Substitutions in a nanobody directed at a Rhabditida CUB domain protein

The target was a CUB domain-containing protein from Rhabditida, with the sequence: MTFEGCGGELKAEDYWQTLVSPPGKNINCYWRIKAPEGSRVRFRLSDGEFPCSYGCQSYVEIKHKLDLRLTGFRSCCYRPKEDTLSDGSQILIIFHPNGRSARFTLRYIRQP

The starting nanobody (numbered sequentially, not by an antibody scheme) was: QVQLQESGGGLVQPGGSLRLSCAASGFTLSDYLMRWYRQAPGEEREFVAFIYGKDAYTNYADSVKGRFTISRDNGKNTLYLQMNSLKPEDTAVYFCVALDFKLDDSWGQGTQVTVSS

Co-folded model of the target and the binder:
């Protein structure tokens, strides 16, 4: 249970699901997406816009490696379009619009 | 081994303030997603606030925005929750929660906050 419209616990199912960034410029959000133990999460950014006037200040970051301390997938200025597969059964998504009009759409699915 | 120990709870009148502390050992606080949760009697645990990563990004539940401030002291490896303008509705056991590097939650034992005249 988290703050309304921003963040939470999500389950990766065996069909493509969608996470859309919430409105607002001065919020920080996180989501945890879980698949059953032994399976993984496949994801891609199907849409996104991140203002880039002063470099990488607005972003979505997706921690998909086994160690959260490692920088994972970060989209700012440029939106990577390739599918990415998590190392384990979970991913952590951090959204930091940093006072800007940033937005993204994430597609995800359980990968056995 | 991750260990979290909360302190600073107590009895306070409405409108008062408290500062909760969470001493962490076995990991570096600034590398992790740290959270405060609370649980009132007979209720589900409720998210209160988080602080994330080296850059210390924060957010709050709507019910505490403007009144509570999450922070940390990396030198002491300690997480804080400054609670101002307390209301009876804030009465709960408050838990410090770490999301470790394997995406497992580690919970403290909790500290009781009671707001009552």

All structures and outcomes here are computed predictions, not measurements, and real binding may differ.

1. The starting nanobody served as the template, meaning the best design so far. Phe101→Gly removed a CDR3 ring that rested against target Asp67, at a position hydrogen-bonded backbone to backbone with target Leu68. Predicted affinity fell, and no reliable binding arrangement emerged. Glycine probably cost both contact surface and the loop stiffness that supported this bond.

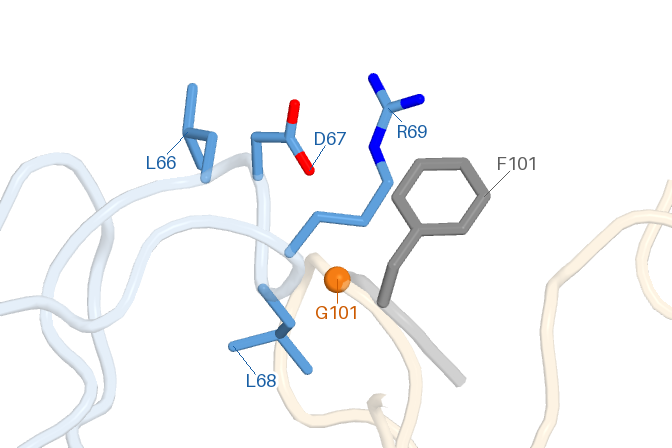
Phe101→Gly beside target residues Leu66 to Arg69, with the old side chain gray, the new one orange and the target blue. The close-ups each come from a single predicted structure, whose polar contacts are dashed; the discussion ignores those that don't recur across predictions.

2. Leu99→Tyr enlarged a CDR3 side chain that lay against target Leu68 and Leu92. The design was a far poorer predicted binder and could not be placed on the target with confidence. A long, rigid phenol may not fit where a compact aliphatic group had met the two leucines.

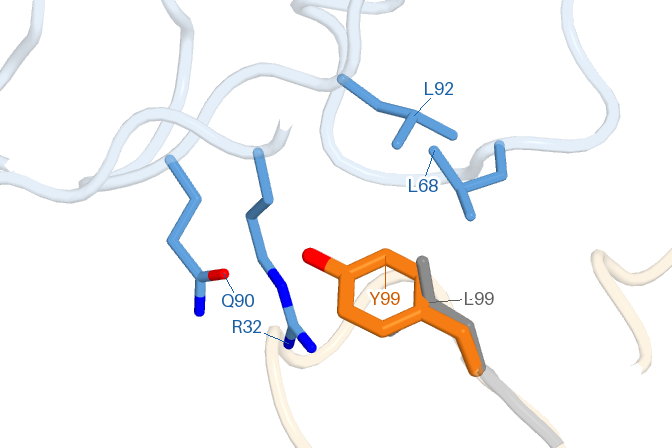
Leu99→Tyr overlaid on the template's pose, with target Arg32, Leu68, Gln90 and Leu92.

3. Thr58→Leu altered a CDR2 residue whose backbone hydrogen-bonded to target Asn28. The ranking was essentially unchanged, and the template was retained. The bond survived, as might be expected of a main-chain interaction, although neighboring binder Asn59 lost contact with target Phe3.

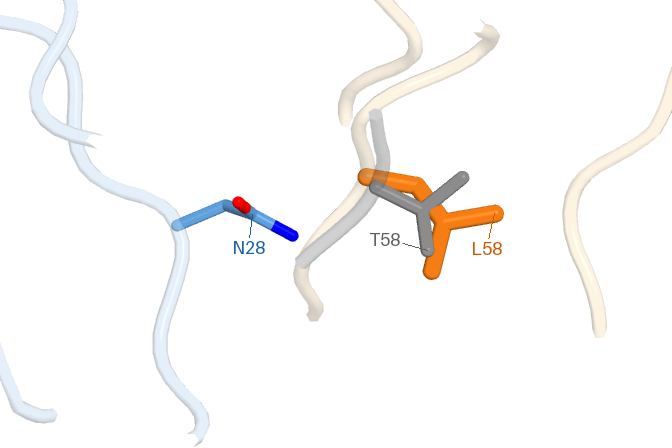
Thr58→Leu beside target Asn28.

4. Tyr57→Phe took the hydroxyl from a CDR2 ring that touched target Asn28, Tyr59 and His96 and hydrogen-bonded to that tyrosine. The design was a better predicted binder and became the template. Phe57 kept the same neighbors without the hydrogen bond, while binder Tyr32 gained contact with target Leu68. The site seemed to favor nonpolar surface, perhaps because the bond had not repaid the cost of stripping water from the hydroxyl.

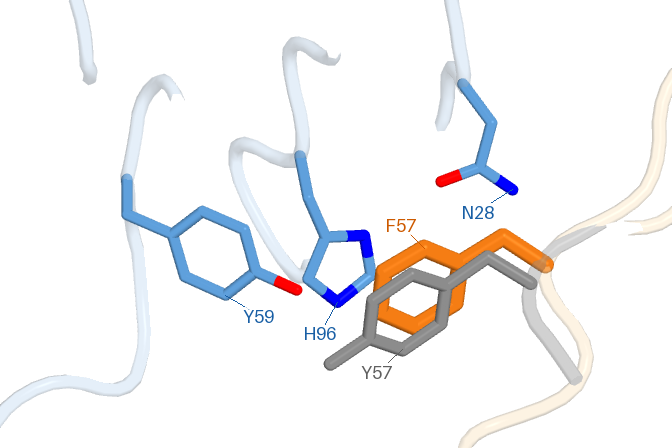
Tyr57→Phe among target Asn28, Tyr59 and His96.

5. Phe50→Asn/Phe101→Tyr changed a CDR2 ring lying against target Asn28 and Tyr30, and the CDR3 ring beside target Asp67. Predicted affinity fell sharply, leaving no dependable model of the complex. Losing the broad aromatic surface at position 50 was a plausible cause, but the added hydroxyl at 101 could also have contributed.

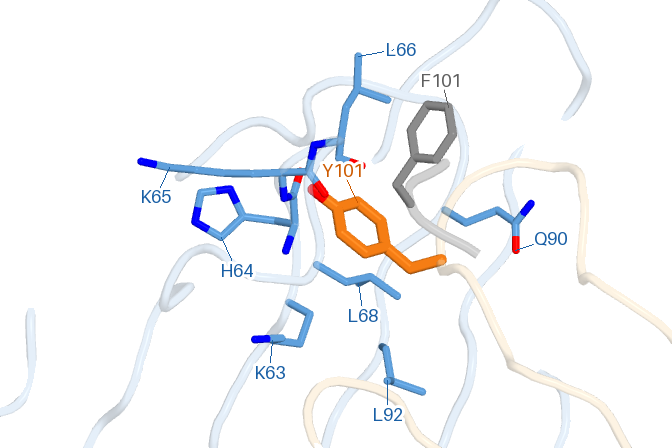
Phe101→Tyr overlaid on the template's pose, near target Lys63, Leu66, Leu68, Gln90 and Leu92.

6. Leu33→Lys/Leu103→Asn replaced two leucines. The first, in CDR1, touched target Tyr30 and Leu92; the second, in CDR3, touched target Leu68 and Gln90 and made a backbone hydrogen bond to the latter. The design ranked far worse, and its position on the target was uncertain. Both substitutions brought polar groups to largely hydrophobic surfaces, and either might have been responsible.

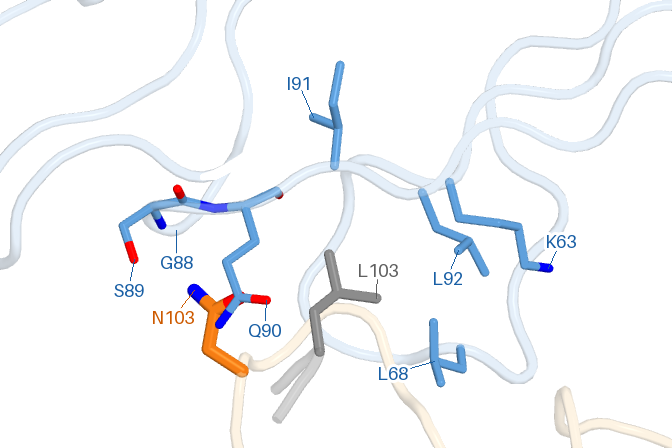
Leu103→Asn overlaid on the template's pose, near target Leu68, Gln90, Ile91 and Leu92.

7. Tyr52→Ile/Phe101→Ser removed two rings. Tyr52, in CDR2, had hydrogen-bonded to target Glu61 and leaned on target Ile94, while Phe101 had touched target Asp67. The pair was expected to reduce affinity greatly, and no convincing complex was found. Isoleucine could not supply the hydrogen bond and serine offered little surface, but their effects could not be separated.

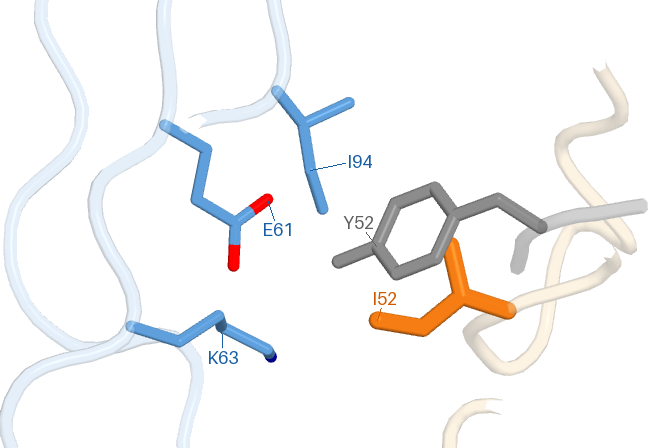
Tyr52→Ile near target Glu61, Lys63 and Ile94.

8. Tyr52→Glu/Asp104→Thr exchanged the same partner of target Glu61 and Ile94, along with a CDR3 aspartate that only grazed target Gln90. This was a much poorer predicted binder, with no well-defined placement. A carboxylate facing Glu61 would probably be repelled, making position 52 the likelier, though unproven, cause.

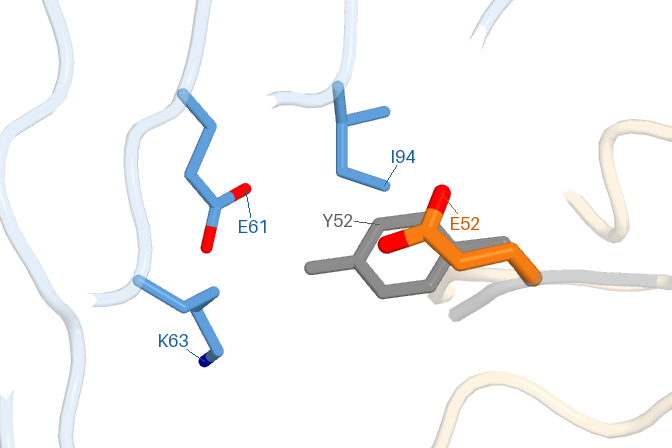
Tyr52→Glu overlaid on the template's pose, with target Glu61, Lys63 and Ile94.

9. Leu33→Pro/Tyr52→Leu altered the binder's contact with target Tyr30 and Leu92 as well as that with Glu61 and Ile94. Predicted affinity dropped steeply, and the nanobody found no trustworthy orientation. Proline may have distorted the backbone at the end of CDR1, and leucine had no hydroxyl to offer Glu61.

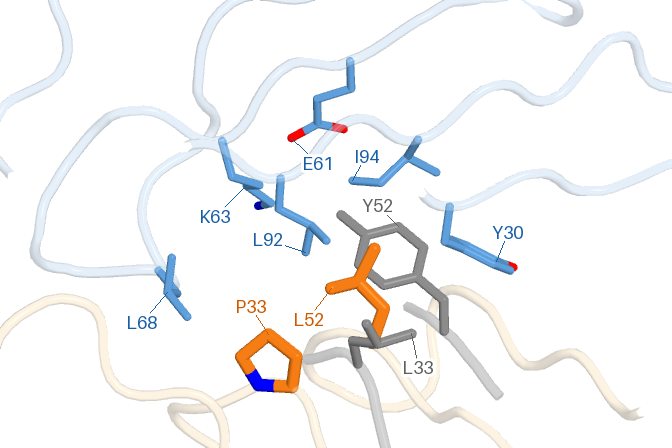
Leu33→Pro/Tyr52→Leu with target Tyr30, Glu61, Leu68, Leu92 and Ile94.

10. Tyr32→Phe/Tyr52→Ile paired the substitution facing target Glu61 and Ile94 with one in CDR1, where binder Tyr32 touched target Leu68 and Arg69 and hydrogen-bonded to the arginine's backbone. The design ranked far worse, and its binding mode was unresolved. Every design lacking Tyr52 had fared badly, which suggested that this residue mattered, although each had carried a second substitution.

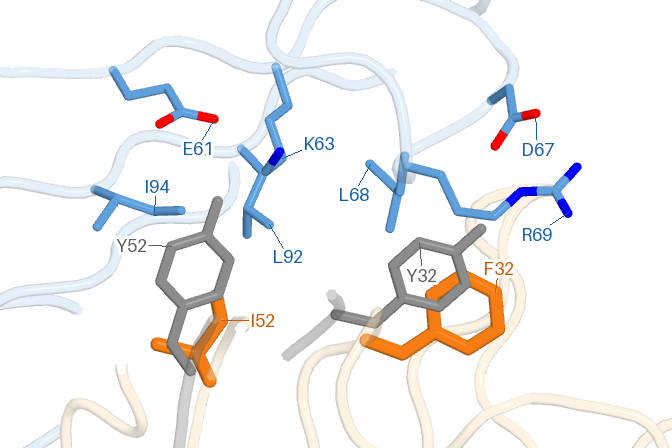
Tyr32→Phe/Tyr52→Ile with target Glu61, Leu68, Arg69 and Ile94.

11. Phe57→Leu/Leu99→Ile reshaped two hydrophobic side chains, one against target Asn28, Tyr59 and His96, the other against target Leu68 and Leu92. Predicted affinity rose, and both were carried into the new template. Leu57 still touched Asn28 and His96, whereas Ile99 only brushed target Tyr30, Arg32 and Leu92. Binder Arg35 and Asp55 gained hydrogen bonds to target Tyr30 and Tyr59, respectively, and binder Tyr37 reached target Met1. The pair may have let the surfaces settle together differently, but neither substitution could be credited alone.

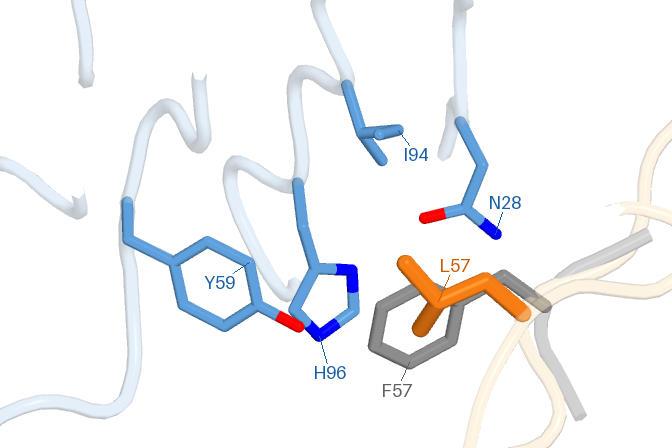
Phe57→Leu near target Asn28, Tyr59, Ile94 and His96.

12. Leu57→Glu/Phe101→Met placed a charge where leucine had met target Asn28 and His96, and a flexible chain where phenylalanine now only skimmed target Leu66 and Leu68. The substitutions were expected to reduce affinity severely, and the complex could not be modelled reliably. Partly burying a carboxylate at position 57 seemed the more likely penalty.

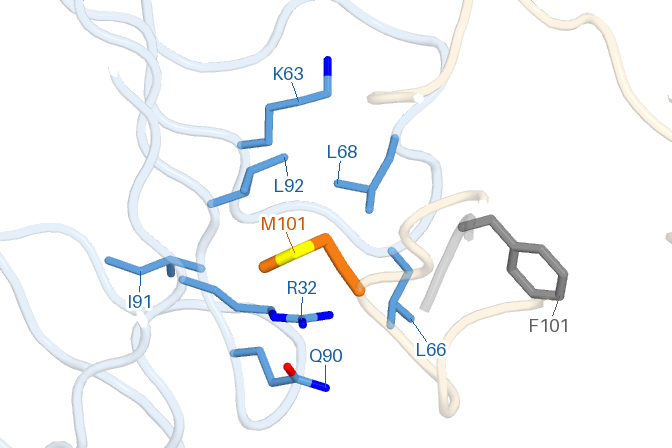
Phe101→Met overlaid on the template's pose, near target Leu66, Leu68, Gln90, Ile91 and Leu92.

13. Asp31→Tyr/Leu57→Phe replaced a CDR1 acid lying against target Arg69 and restored the ring beside target Asn28 and His96. The design ranked worse. Tyr31 still touched Arg69 and Phe57 added target Ile94, but binder Tyr37 and Tyr52 no longer lay against target Met1 and Glu61, respectively. The cause could have been the loss of negative charge near the arginine, the extra bulk at 57, or both.

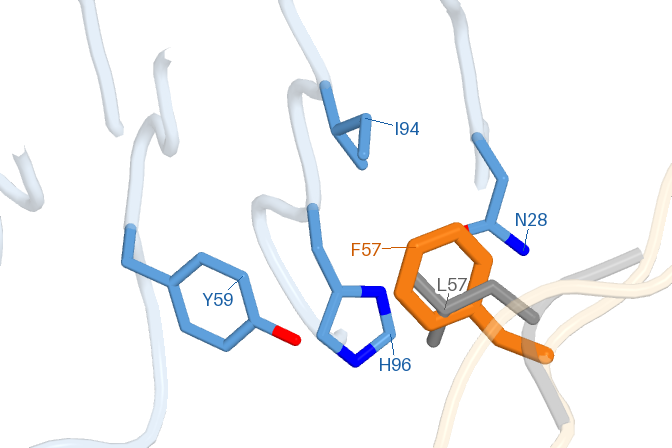
Leu57→Phe near target Asn28, Tyr59, Ile94 and His96.

14. Leu103→Tyr changed a residue that nestled against target Leu68, Gln90, Ile91 and Leu92 and made backbone hydrogen bonds to target Arg32 and Gln90. Predicted affinity stayed about level, and the template stood. Tyr103 made no persistent target contact, and binder Asp104 lost a hydrogen bond to Gln90. However, binder Phe101 now met Leu68, Gln90 and Ile91, suggesting that CDR3 could compensate by covering the patch with another hydrophobic residue.

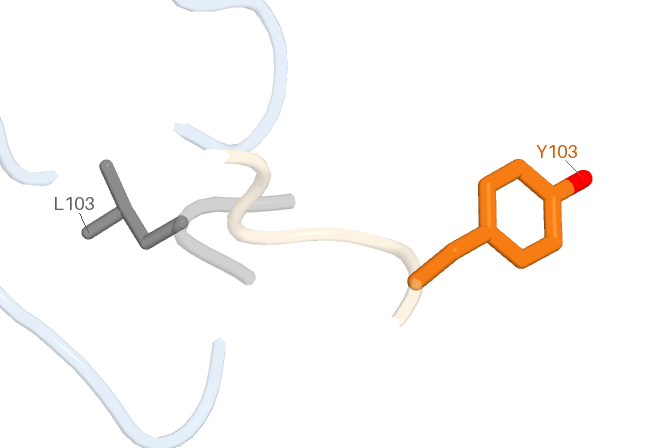
Leu103→Tyr with the template overlaid on the new pose and no target residue near enough to be drawn.

15. Asp105→Gln neutralized the CDR3 residue that formed a salt bridge with target Arg32. The result was a far poorer predicted binder with no credible docking position. Since this was a single substitution, it pointed directly to the aspartate, whose charge probably anchored the loop and may have offset repulsion between binder Arg35 and target Arg32.

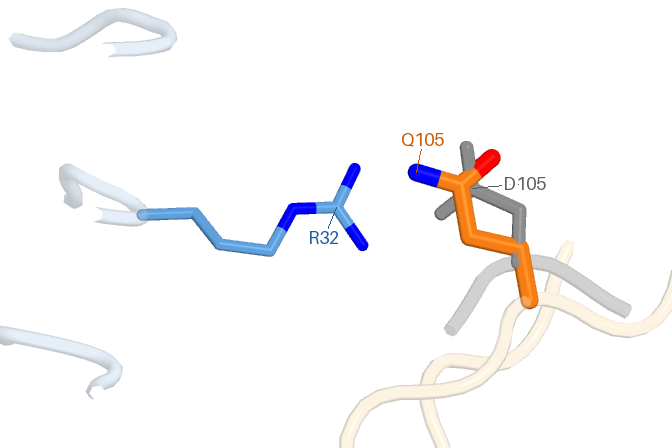
Asp105→Gln overlaid on the template's pose, beside target Arg32.

16. Tyr32→Leu/Thr58→Tyr replaced a CDR1 ring that by now only grazed target Arg69, and the CDR2 residue whose backbone bonded to target Asn28. The pair was expected to enhance affinity, and this design became the template. Leu32 made no lasting target contact, and Tyr58 kept the backbone bond. Binder Phe101 gained a backbone bond to target Leu68 and contact with Arg69, and framework Phe47 met target Thr2, while the Arg35 hydrogen bond and Tyr37 contact gained in design 11 disappeared. The new side chains' own contacts did not explain the gain, which may have been indirect.

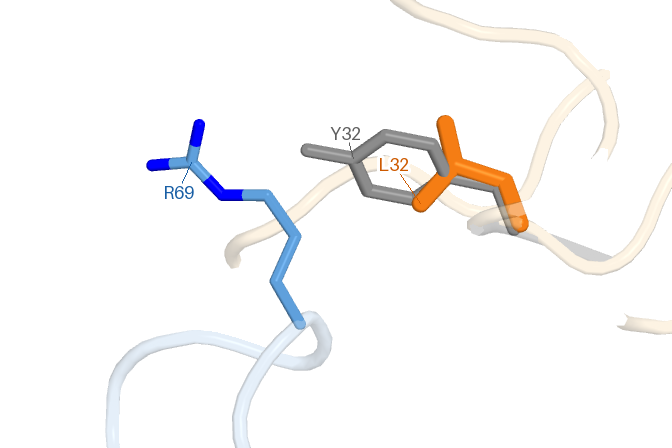
Tyr32→Leu near target Arg69.

17. Leu57→Gln put an amide in place of the hydrocarbon touching target Asn28 and His96. Predicted affinity fell a long way. Yet Gln57 kept both contacts and hydrogen-bonded to target Tyr59 and His96. Elsewhere, binder Tyr52 traded contact with target Glu61 for a bond to Lys63, and binder Ile99 shifted from target Arg32 to Leu92. In keeping with the tyrosine and glutamate results, hydrogen bonds at position 57 apparently did not repay the cost of burying a polar group.

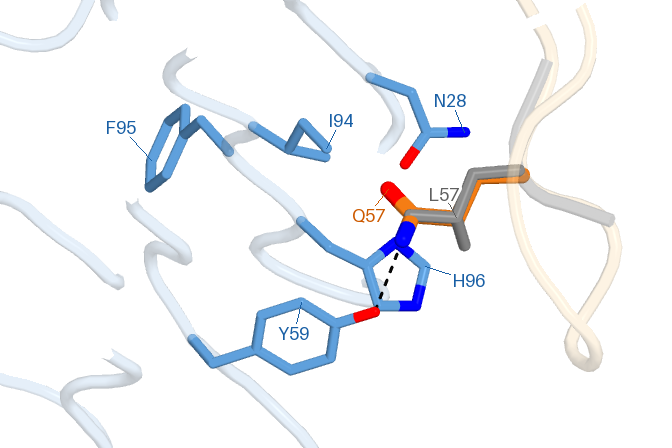
Leu57→Gln among target Asn28, Tyr59, Ile94, Phe95 and His96.

18. Phe50→Ile substituted a branched chain for the ring spanning target Asn28, Cys29 and Tyr30. The design ranked far worse. Ile50 reached only Tyr30, and the neighbors rearranged: binder Tyr52 and the Leu57 backbone engaged that tyrosine, while binder Arg35 lost it. Hydrophobicity alone seemed insufficient here, and the broad, flat ring was probably needed, consistent with design 5.

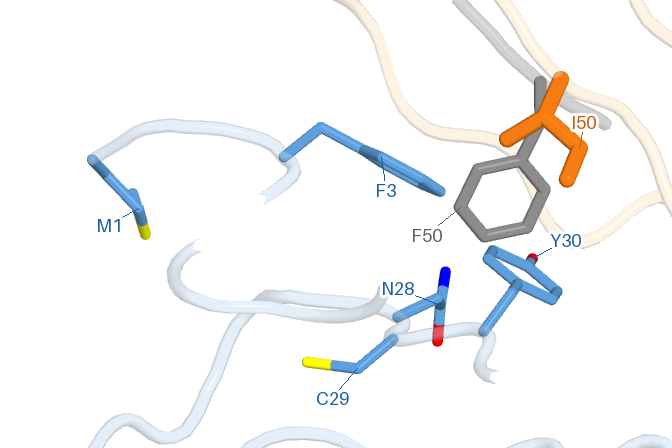
Phe50→Ile near target Met1, Phe3, Asn28, Cys29 and Tyr30.

19. Asp100→Asn/Phe101→Met altered adjacent CDR3 residues. Asp100 had lightly touched target Leu68, and Phe101 had bonded to the Leu68 backbone and rested against target Arg69. The design was a comparable predicted binder and did not displace the template. Met101 spread over target Leu66, Leu68, Gln90, Ile91 and Leu92, and both new residues made backbone bonds to Gln90. These gains may have been cancelled by losses, including the Leu68 backbone bond and the bond from binder Leu103 to target Arg32. The tolerance of methionine here strengthened the suspicion that Glu57 had harmed design 12.

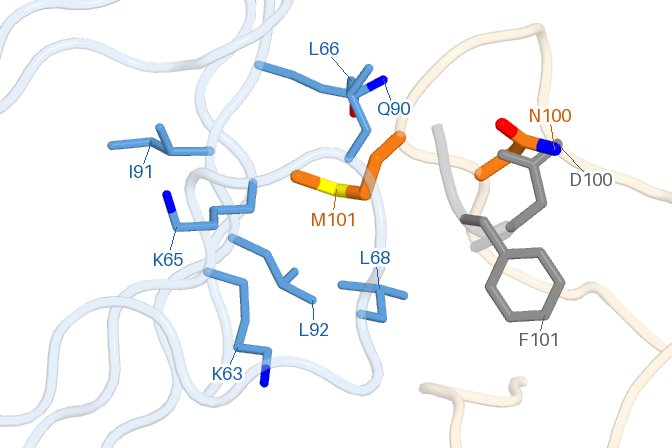
Asp100→Asn/Phe101→Met with the template overlaid on the new pose, near target Leu66, Leu68, Gln90, Ile91 and Leu92.

Design 16 was the best overall, differing from the start by Tyr32→Leu/Tyr57→Leu/Thr58→Tyr/Leu99→Ile. It was a far better predicted binder than the starting nanobody, although its interface was modelled with only moderate confidence.

Its sequence was: QVQLQESGGGLVQPGGSLRLSCAASGFTLSDLLMRWYRQAPGEEREFVAFIYGKDALYNYADSVKGRFTISRDNGKNTLYLQMNSLKPEDTAVYFCVAIDFKLDDSWGQGTQVTVSS

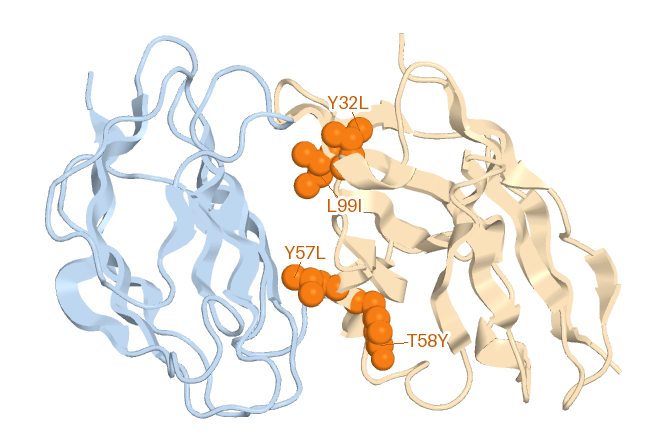
The whole final complex, with the target pale blue, the binder pale orange and the side chains that differ from the start as orange spheres.

Against this target, the predictions favored an aromatic ring at binder position 50, across target Asn28 to Tyr30; a nonpolar side chain at 57, beside target Asn28 and His96; and an aspartate at 105, paired with target Arg32. They also favored a compact aliphatic residue at 99 and a sizeable hydrophobic one at 101, with either 101 or 103 covering the target patch around Leu68, Gln90 and Ile91. Less certainly, since they were changed only in pairs, binder Tyr52 was preferred against target Glu61 and Ile94, Leu33 against Tyr30 and Leu92, and Asp31 beside Arg69. Position 58 bound through its backbone and accepted varied side chains. The substitutions to avoid, by these predictions, were polar or charged groups at 57, loss of the ring at 50, tyrosine at 99, glycine at 101 and removal of the charge at 105.